The surface this nanobody covers is a patch of β-strand with helices alongside and loops at its rim, on an endonuclease domain-containing protein from Pseudomonadota. Every structure here is computed, and every verdict on binding is inferred from those models rather than measured.

The target sequence: MRRNMTDAEALMWQLLRNRRLASAKFRRQHPVGRYILDFYCDDKRLAVELDGGQHGEALVYDQTRDAWLENRGIRVLRFWNNEVLSETEAVLEVIYSALV

The starting nanobody, numbered sequentially along its chain: EVQLVESGGGLVQPGGSLRLSCAASGRISDFLSMAWYRQAPGKGRELVAGILIGGRTKYADSVKGRFTISRDNAKNTLYLQMNSLRPEDTAVYYCAANSGTGYSGVKPNEGDMDYWGQGTLVTVSS

Co-folded model of the target and the binder:
Amino acid sequence: MRRNMTDAEALMWQLLRNRRLASAKFRRQHPVGRYILDFYCDDKRLAVELDGGQHGEALVYDQTRDAWLENRGIRVLRFWNNEVLSETEAVLEVIYSALV
Amino acid sequence: EVQLVESGGGLVQPGGSLRLSCAASGRISDFLSMAWYRQAPGKGRELVAGILIGGRTKYADSVKGRFTISRDNAKNTLYLQMNSLRPEDTAVYYCAANSGTGYSGVKPNEGDMDYWGQGTLVTVSS
Repeated sequence: MRRNMTDAEALMWQLLRNRRLASAKFRRQHPVGRYILDFYCDDKRLAVELDGGQHGEALVYDQTRDAWLENRGIRVLRFWNNEVLSETEAVLEVIYSALV
Repeated sequence: EVQLVESGGGLVQPGGSLRLSCAASGRISDFLSMAWYRQAPGKGRELVAGILIGGRTKYADSVKGRFTISRDNAKNTLYLQMNSLRPEDTAVYYCAANSGTGYSGVKPNEGDMDYWGQGTLVTVSS
């Protein structure tokens, strides 16, 4: 299935692919139940989700989805796209710390 | 359920020092961030200092060079070392934590803090 990635998604994938961060294997667009996770490391049960909104906008995320994932032991880290692009090193530090 | 309990507040003269402690009932190494906020009478609550899960720290401009945030994961305790205290530092100081629900962020945003302590009063007066 071909879908254009945002610049933030493309950058995140370049940083995560091929076990580049903490030797963790991430997969893109990974299905879990009825949901699709942006980036998922099964060994650590860690999902990384990128949201297109900006700071100050009202953002509605699916609390049912997050609760479902949490009940299955999947930790979700969420970042704004602009944080990934402008604060890349800090984002990686947060992800790295959750992996180890 | 995480509980946060601050201690170490009190009355101190200008130029003095205090060390605040925030004891957590949960494992603080799992939190995405922790932070100290303060609220002076008649003012809004403001960030003083924050620490992210990876160790990166952030400080309000008004306290840079005077205050140091740190944590001891083995004791599940967050600290704020306050030096060169000024009357303007008088406030109730609150410990806050982001346990990892909602947005992780790369800075300690007040709206992302899901646990708060009761506060400890710091009074700086001659």

In the binder's CDR3, Tyr103 reaches target Asp51, Ser104 pairs its backbone with the target strand at Arg78, and Val106 lies between strand and helices. In CDR2, Ile53 rests on target Val94 and Ser97, while CDR1 meets target Arg75 and Leu77. All mutations are in the binder, each made on the best design so far.

The first mutant has threonine in place of Gly54 and aspartate in place of Gly102. Gly54, in CDR2, grazes target Glu93 and Ser97; Gly102, in CDR3, grazes target Tyr61 and Arg78. Think of the pair as a predicted downgrade to binding. No reliable pose emerges, perhaps because one or both sites need glycine's smallness or flexibility.

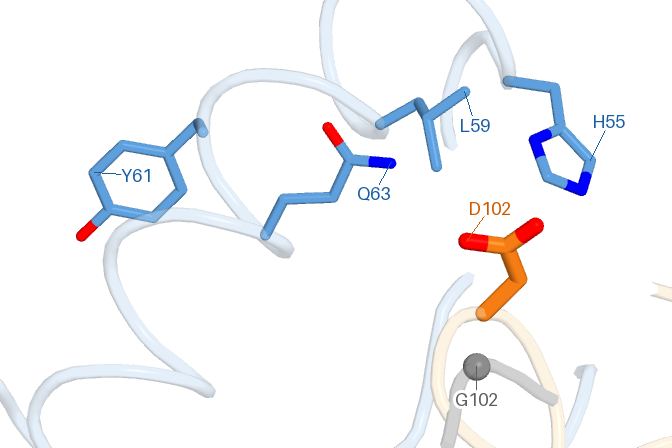
Aspartate in place of Gly102 near target His55, Leu59 and Tyr61, with the old side chain gray, the new one orange and target residues blue. Each close-up shows one of several predicted models, with close polar atoms joined by dashes; the text follows the consensus of the predictions, so the two can differ.

Next come serine in place of Arg56 and asparagine in place of Lys107. The CDR2 arginine lies against target Ala90 and forms a salt bridge with Glu93; the CDR3 lysine has no steady partner. Through these mutations predicted affinity rises, and both are carried forward. Ser56 hydrogen-bonds to target Glu93 with backbone and side chain, and Asn107 meets target Glu87. Binder Leu52 now rests on target Ala90 and Glu93, and binder Gly54 adds a backbone bond to that glutamate, though the Ser104 side chain loses its bond to the target's Arg78 backbone. A shorter residue may let CDR2 settle against the helix, but the credit cannot be divided.

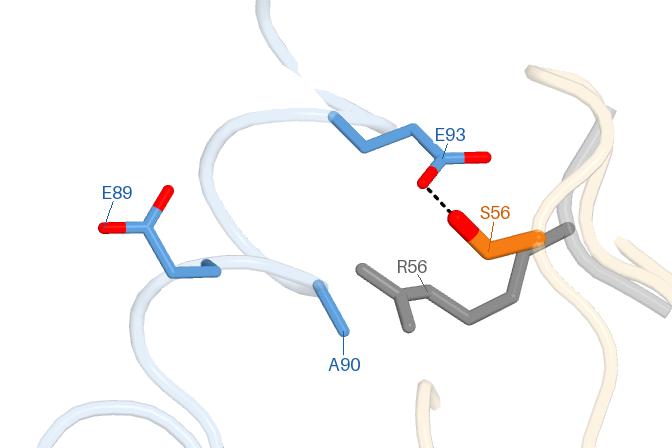
Serine in place of Arg56, beside target Glu89, Ala90 and Glu93.

Now take arginine in place of Tyr103 and phenylalanine in place of Val106. The tyrosine hydrogen-bonds to target Asp51 and nestles among Leu59, Tyr61, Arg78, Phe79 and Trp80; the valine touches target Phe79, Glu83, Ala90 and Val91. There is reason to expect that this makes binding much weaker. The model cannot place the binder confidently, and either larger side chain could be responsible.

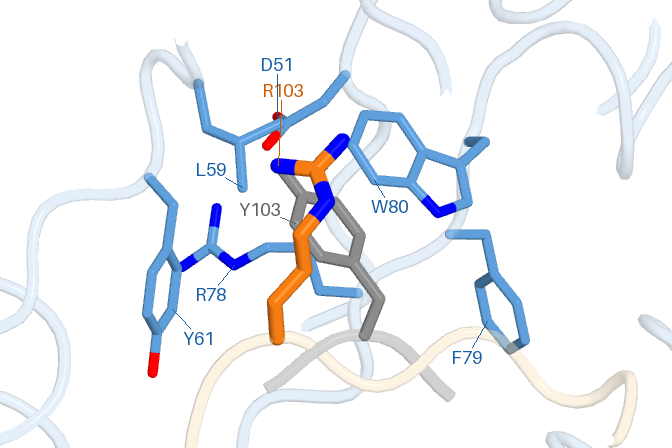
Arginine in place of Tyr103, laid onto the earlier design's pose among target Asp51, Tyr61, Arg78 and Trp80.

Arginine in place of Tyr103 alone removes the same ring from beside target Asp51 and Trp80. The result for predicted binding is a large loss relative to the best design so far. Again there is no dependable pose, so this mutation suffices to do the damage. Arginine could in principle pair with the aspartate, but apparently cannot replace the ring's packing.

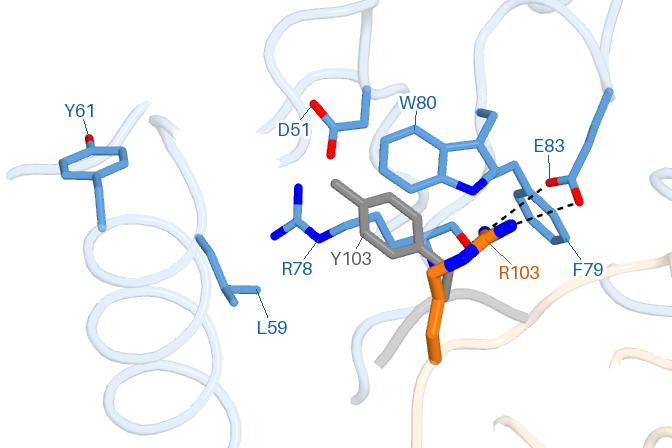
Arginine in place of Tyr103, with target Asp51, Arg78, Trp80 and Glu83.

Flanking that tyrosine are serine in place of Gly102 and asparagine in place of Ser104. The glycine skims target Tyr61 and Arg78, while Ser104 pairs with the Arg78 backbone and touches target Phe79. Think of this mutant as a severe downgrade to modelled binding. It finds no settled position, possibly because there is little room where CDR3 meets the strand.

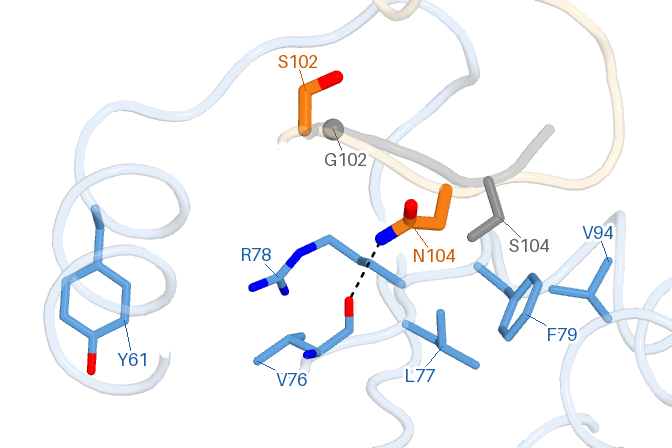
Asparagine in place of Ser104 and serine in place of Gly102, near target Tyr61, Arg78 and Phe79.

Tyrosine in place of Ser56, with isoleucine in place of Tyr103, alters both a partner of target Glu93 and the ring beside target Trp80. With these changes, predicted affinity falls steeply. No trustworthy complex forms, and with two contact sites disturbed the blame is unclear.

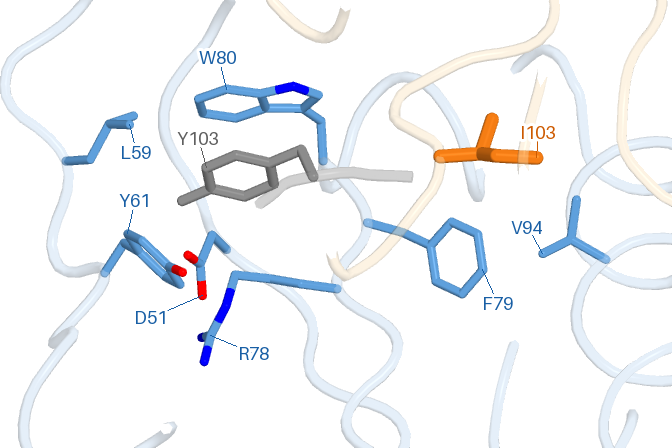
Isoleucine in place of Tyr103, laid onto the earlier design's pose near target Asp51, Tyr61 and Trp80.

Phenylalanine in place of Tyr103 removes just the hydroxyl that bonds to target Asp51. There is reason to expect that binding is neither stronger nor weaker, and tyrosine stays. The new ring still lies against target Asp51, Arg78, Phe79 and Trp80, without the hydrogen bond or the contacts with Leu59 and Tyr61. Aromatic packing seems to matter more than the hydroxyl.

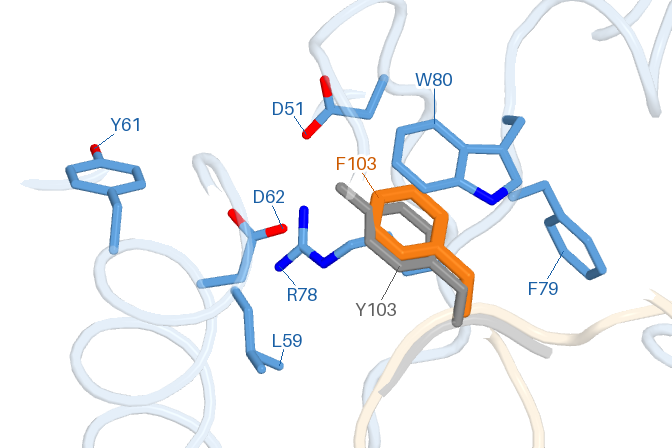
Phenylalanine in place of Tyr103, among target Asp51, Arg78, Phe79 and Trp80.

Lysine in place of Tyr103 puts a flexible amine where the phenol meets target Asp51 and Arg78. For computed binding, the result is a heavy loss against the best design so far. The pose becomes uncertain; as with arginine, a positive chain seems a poor substitute for a flat ring, especially beside the target's own arginine.

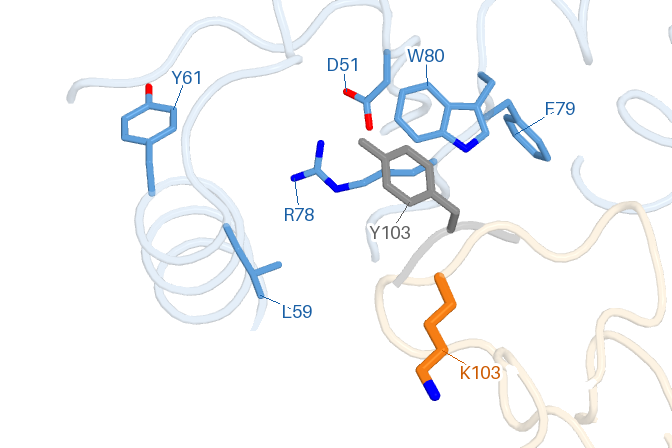
Lysine in place of Tyr103, with target Asp51, Tyr61, Arg78 and Trp80.

Isoleucine in place of Tyr103, now by itself, exchanges the ring against target Phe79 and Trp80 for a branched hydrocarbon. Think of it as a downgrade to predicted binding. It yields no convincing pose, suggesting that hydrophobicity without the ring's shape is insufficient. The loss is smaller than when tyrosine also occupies position 56, so that mutation probably has its own cost.

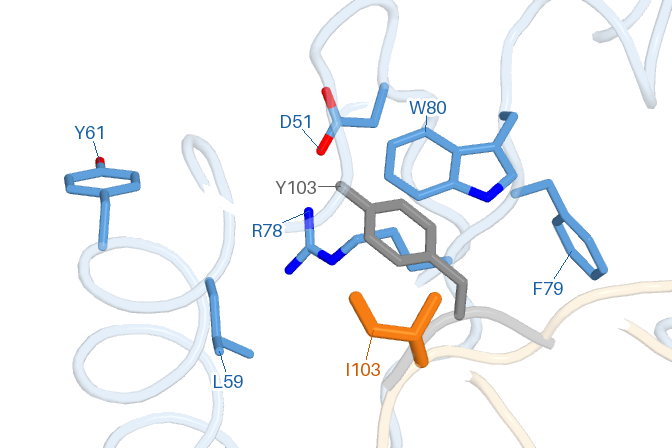
Isoleucine in place of Tyr103, with target Asp51, Phe79 and Trp80.

Another mutant carries lysine in place of Ser56 and glutamate in place of Asn109. The serine bonds to target Glu93, and the CDR3 asparagine touches and hydrogen-bonds to target His55. So modified, the binder's expected affinity falls. Both charges look plausible beside those partners, but no clear pose results; a disrupted short-range hydrogen bond at either site could be why.

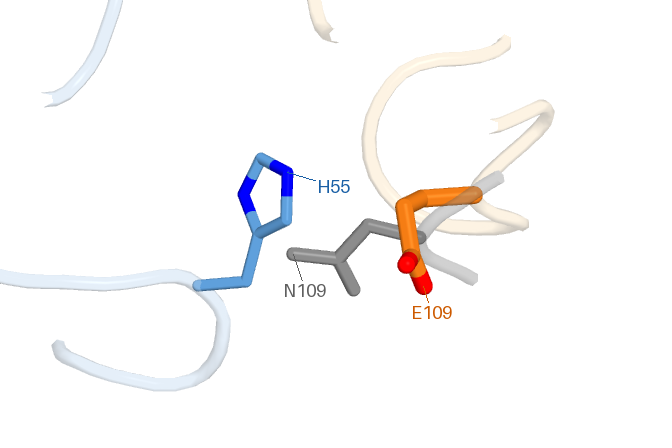
Glutamate in place of Asn109, beside target His55.

Phenylalanine in place of Leu52 enlarges a CDR2 residue resting on target Ala90 and Glu93. There is reason to expect that it makes binding far weaker. The binder no longer docks with confidence, plausibly because the rigid ring holds CDR2 off the helix.

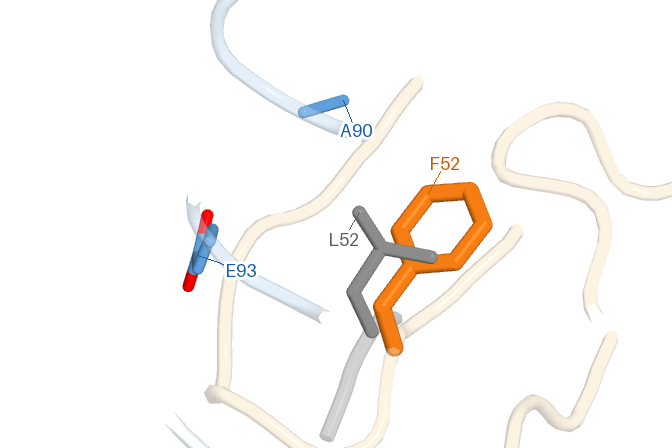
Phenylalanine in place of Leu52, beside target Ala90 and Glu93.

Isoleucine in place of Val106 adds one carbon amid target Phe79, Glu83, Ala90 and Val91. In modelled binding, the result is a loss relative to the best design so far. Isoleucine keeps those contacts and the backbone bond to Glu83, and also reaches target Glu87 and Val94, but binder Tyr103 loses touch with target Phe79. The extra bulk may shift the loop, so more contacts need not mean a better fit.

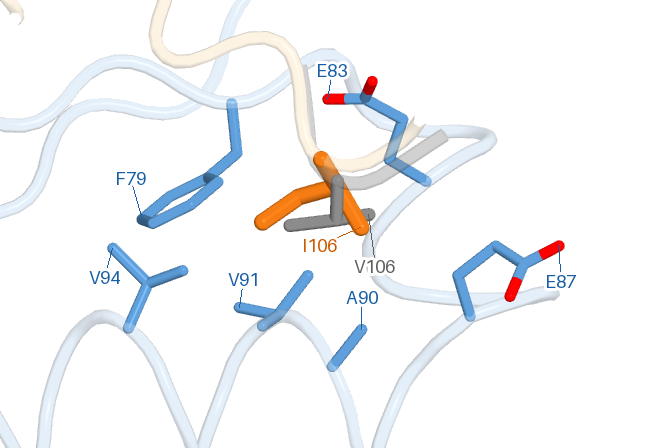
Isoleucine in place of Val106, among target Phe79, Glu87, Val91 and Val94.

Alanine in place of Ser104 takes the hydroxyl from the residue paired with target Arg78 and lying on Phe79. Think of this as a predicted upgrade to binding, and it is kept. Both contacts persist, so they do not explain the gain. Possibly the hydroxyl, no longer bonded to the target, is costly to bury.

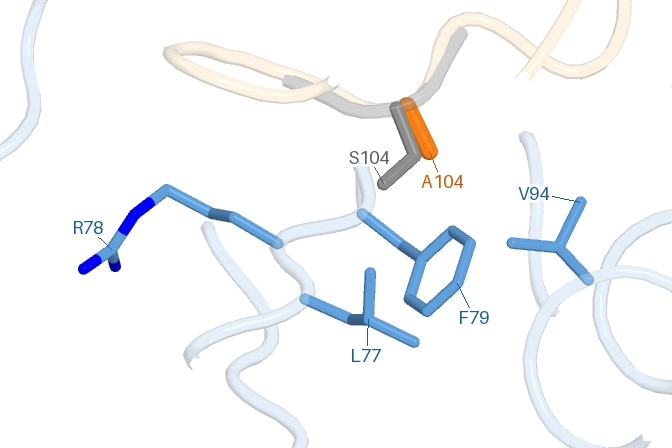
Alanine in place of Ser104, with target Leu77, Arg78, Phe79 and Val94.

Asparagine in place of Ile53 brings a polar amide to the CDR2 contact with target Val94 and Ser97. Through this mutation, computed affinity drops. The asparagine only brushes target Glu93 and Ser97, and the lost hydrophobic contact with Val94 is the likely cost.

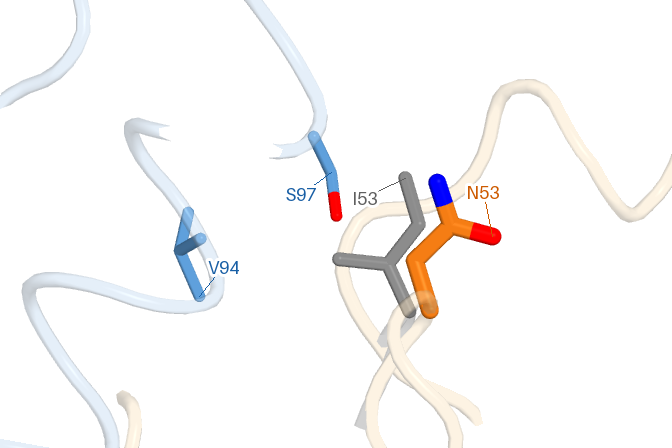
Asparagine in place of Ile53, beside target Val94 and Ser97.

Asparagine in place of Ser56 and phenylalanine in place of Tyr103 change the side chains that bond to target Glu93 and Asp51, respectively. There is reason to expect much weaker binding. No credible pose is found. Since phenylalanine alone is neutral in the earlier background, suspicion falls on asparagine, although the combination, now alongside Ala104, could also be at fault.

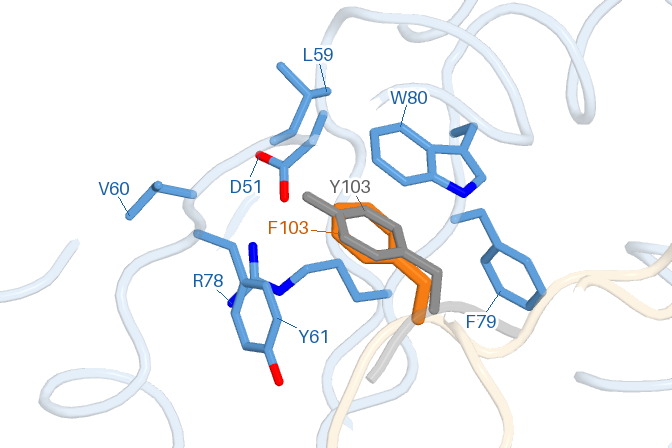
Phenylalanine in place of Tyr103, near target Asp51, Val60, Tyr61 and Trp80.

Phenylalanine in place of Pro108 changes a CDR3 residue with no consistent target contact. For predicted binding, the result is a large gain over the best design so far, and the mutation is retained. Phenylalanine has no steady target partner either. However, binder Asn107 gains packing and a hydrogen bond with target Glu83, and binder Asp112 bonds to target Trp80, while binder Lys58 loses a salt bridge to target Glu87. The effect is probably indirect, with the replacement of proline letting the loop position its neighbours better.

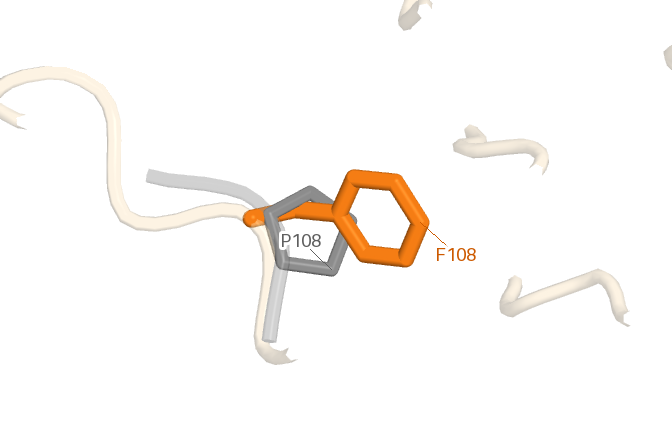
Phenylalanine in place of Pro108, with no target residue close enough to draw.

Glutamate in place of Gly54 and glycine in place of Ser56 alter two CDR2 residues that hydrogen-bond to target Glu93. Think of the pair as a downgrade to expected binding. Both backbone bonds survive, and Glu54 lies against target Glu93 and Ser97, but the serine's side-chain bond is gone. That loss, or repulsion between the glutamates, could account for it.

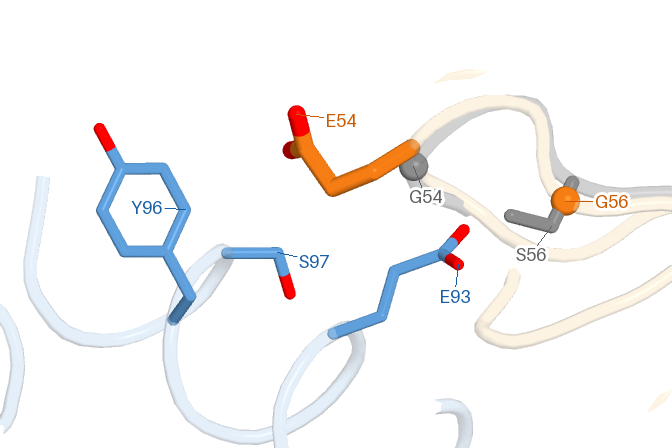
Glutamate in place of Gly54 and glycine in place of Ser56, near target Glu93, Tyr96 and Ser97.

The best design overall carries Ser56, Ala104, Asn107 and Phe108, has a confidently modelled interface, and is predicted to bind far better than the start: EVQLVESGGGLVQPGGSLRLSCAASGRISDFLSMAWYRQAPGKGRELVAGILIGGSTKYADSVKGRFTISRDNAKNTLYLQMNSLRPEDTAVYYCAANSGTGYAGVNFNEGDMDYWGQGTLVTVSS

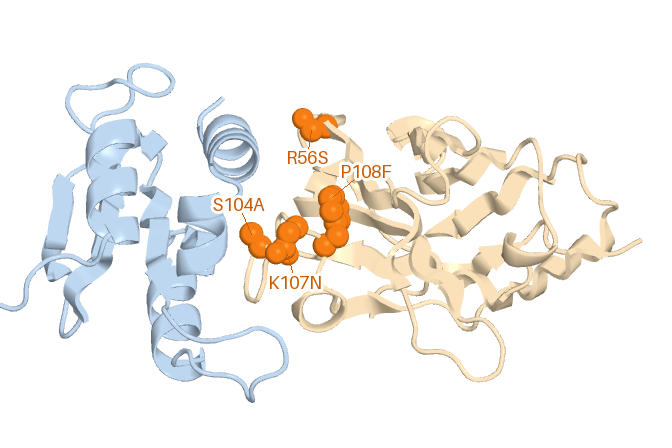
The final complex, with the target pale blue, the binder pale orange and side chains that differ from the start as orange spheres.

Along the target's strand, the predictions favor an aromatic ring at binder position 103, against target Asp51, Arg78, Phe79 and Trp80. Tyrosine is the safer choice, though phenylalanine matches it as a single change. They favor alanine at 104, where the backbone pairs with target Arg78, and valine at 106. Further along CDR3, polar residues at 107, 109 and 112 engage target Glu83, His55 and Trp80, apparently helped by phenylalanine rather than proline at 108.

Against the target's helix, the predictions favor aliphatic Leu52 and Ile53 in the binder, followed by small Gly54, Gly55 and Ser56, whose backbones all bond to target Glu93. They argue against positive or aliphatic residues at 103, extra bulk at 52 or 106, and a polar amide at 53. Keeping the binder's Gly54, Ser56, Gly102 and Asn109 also looks prudent, although that evidence comes only from paired mutations.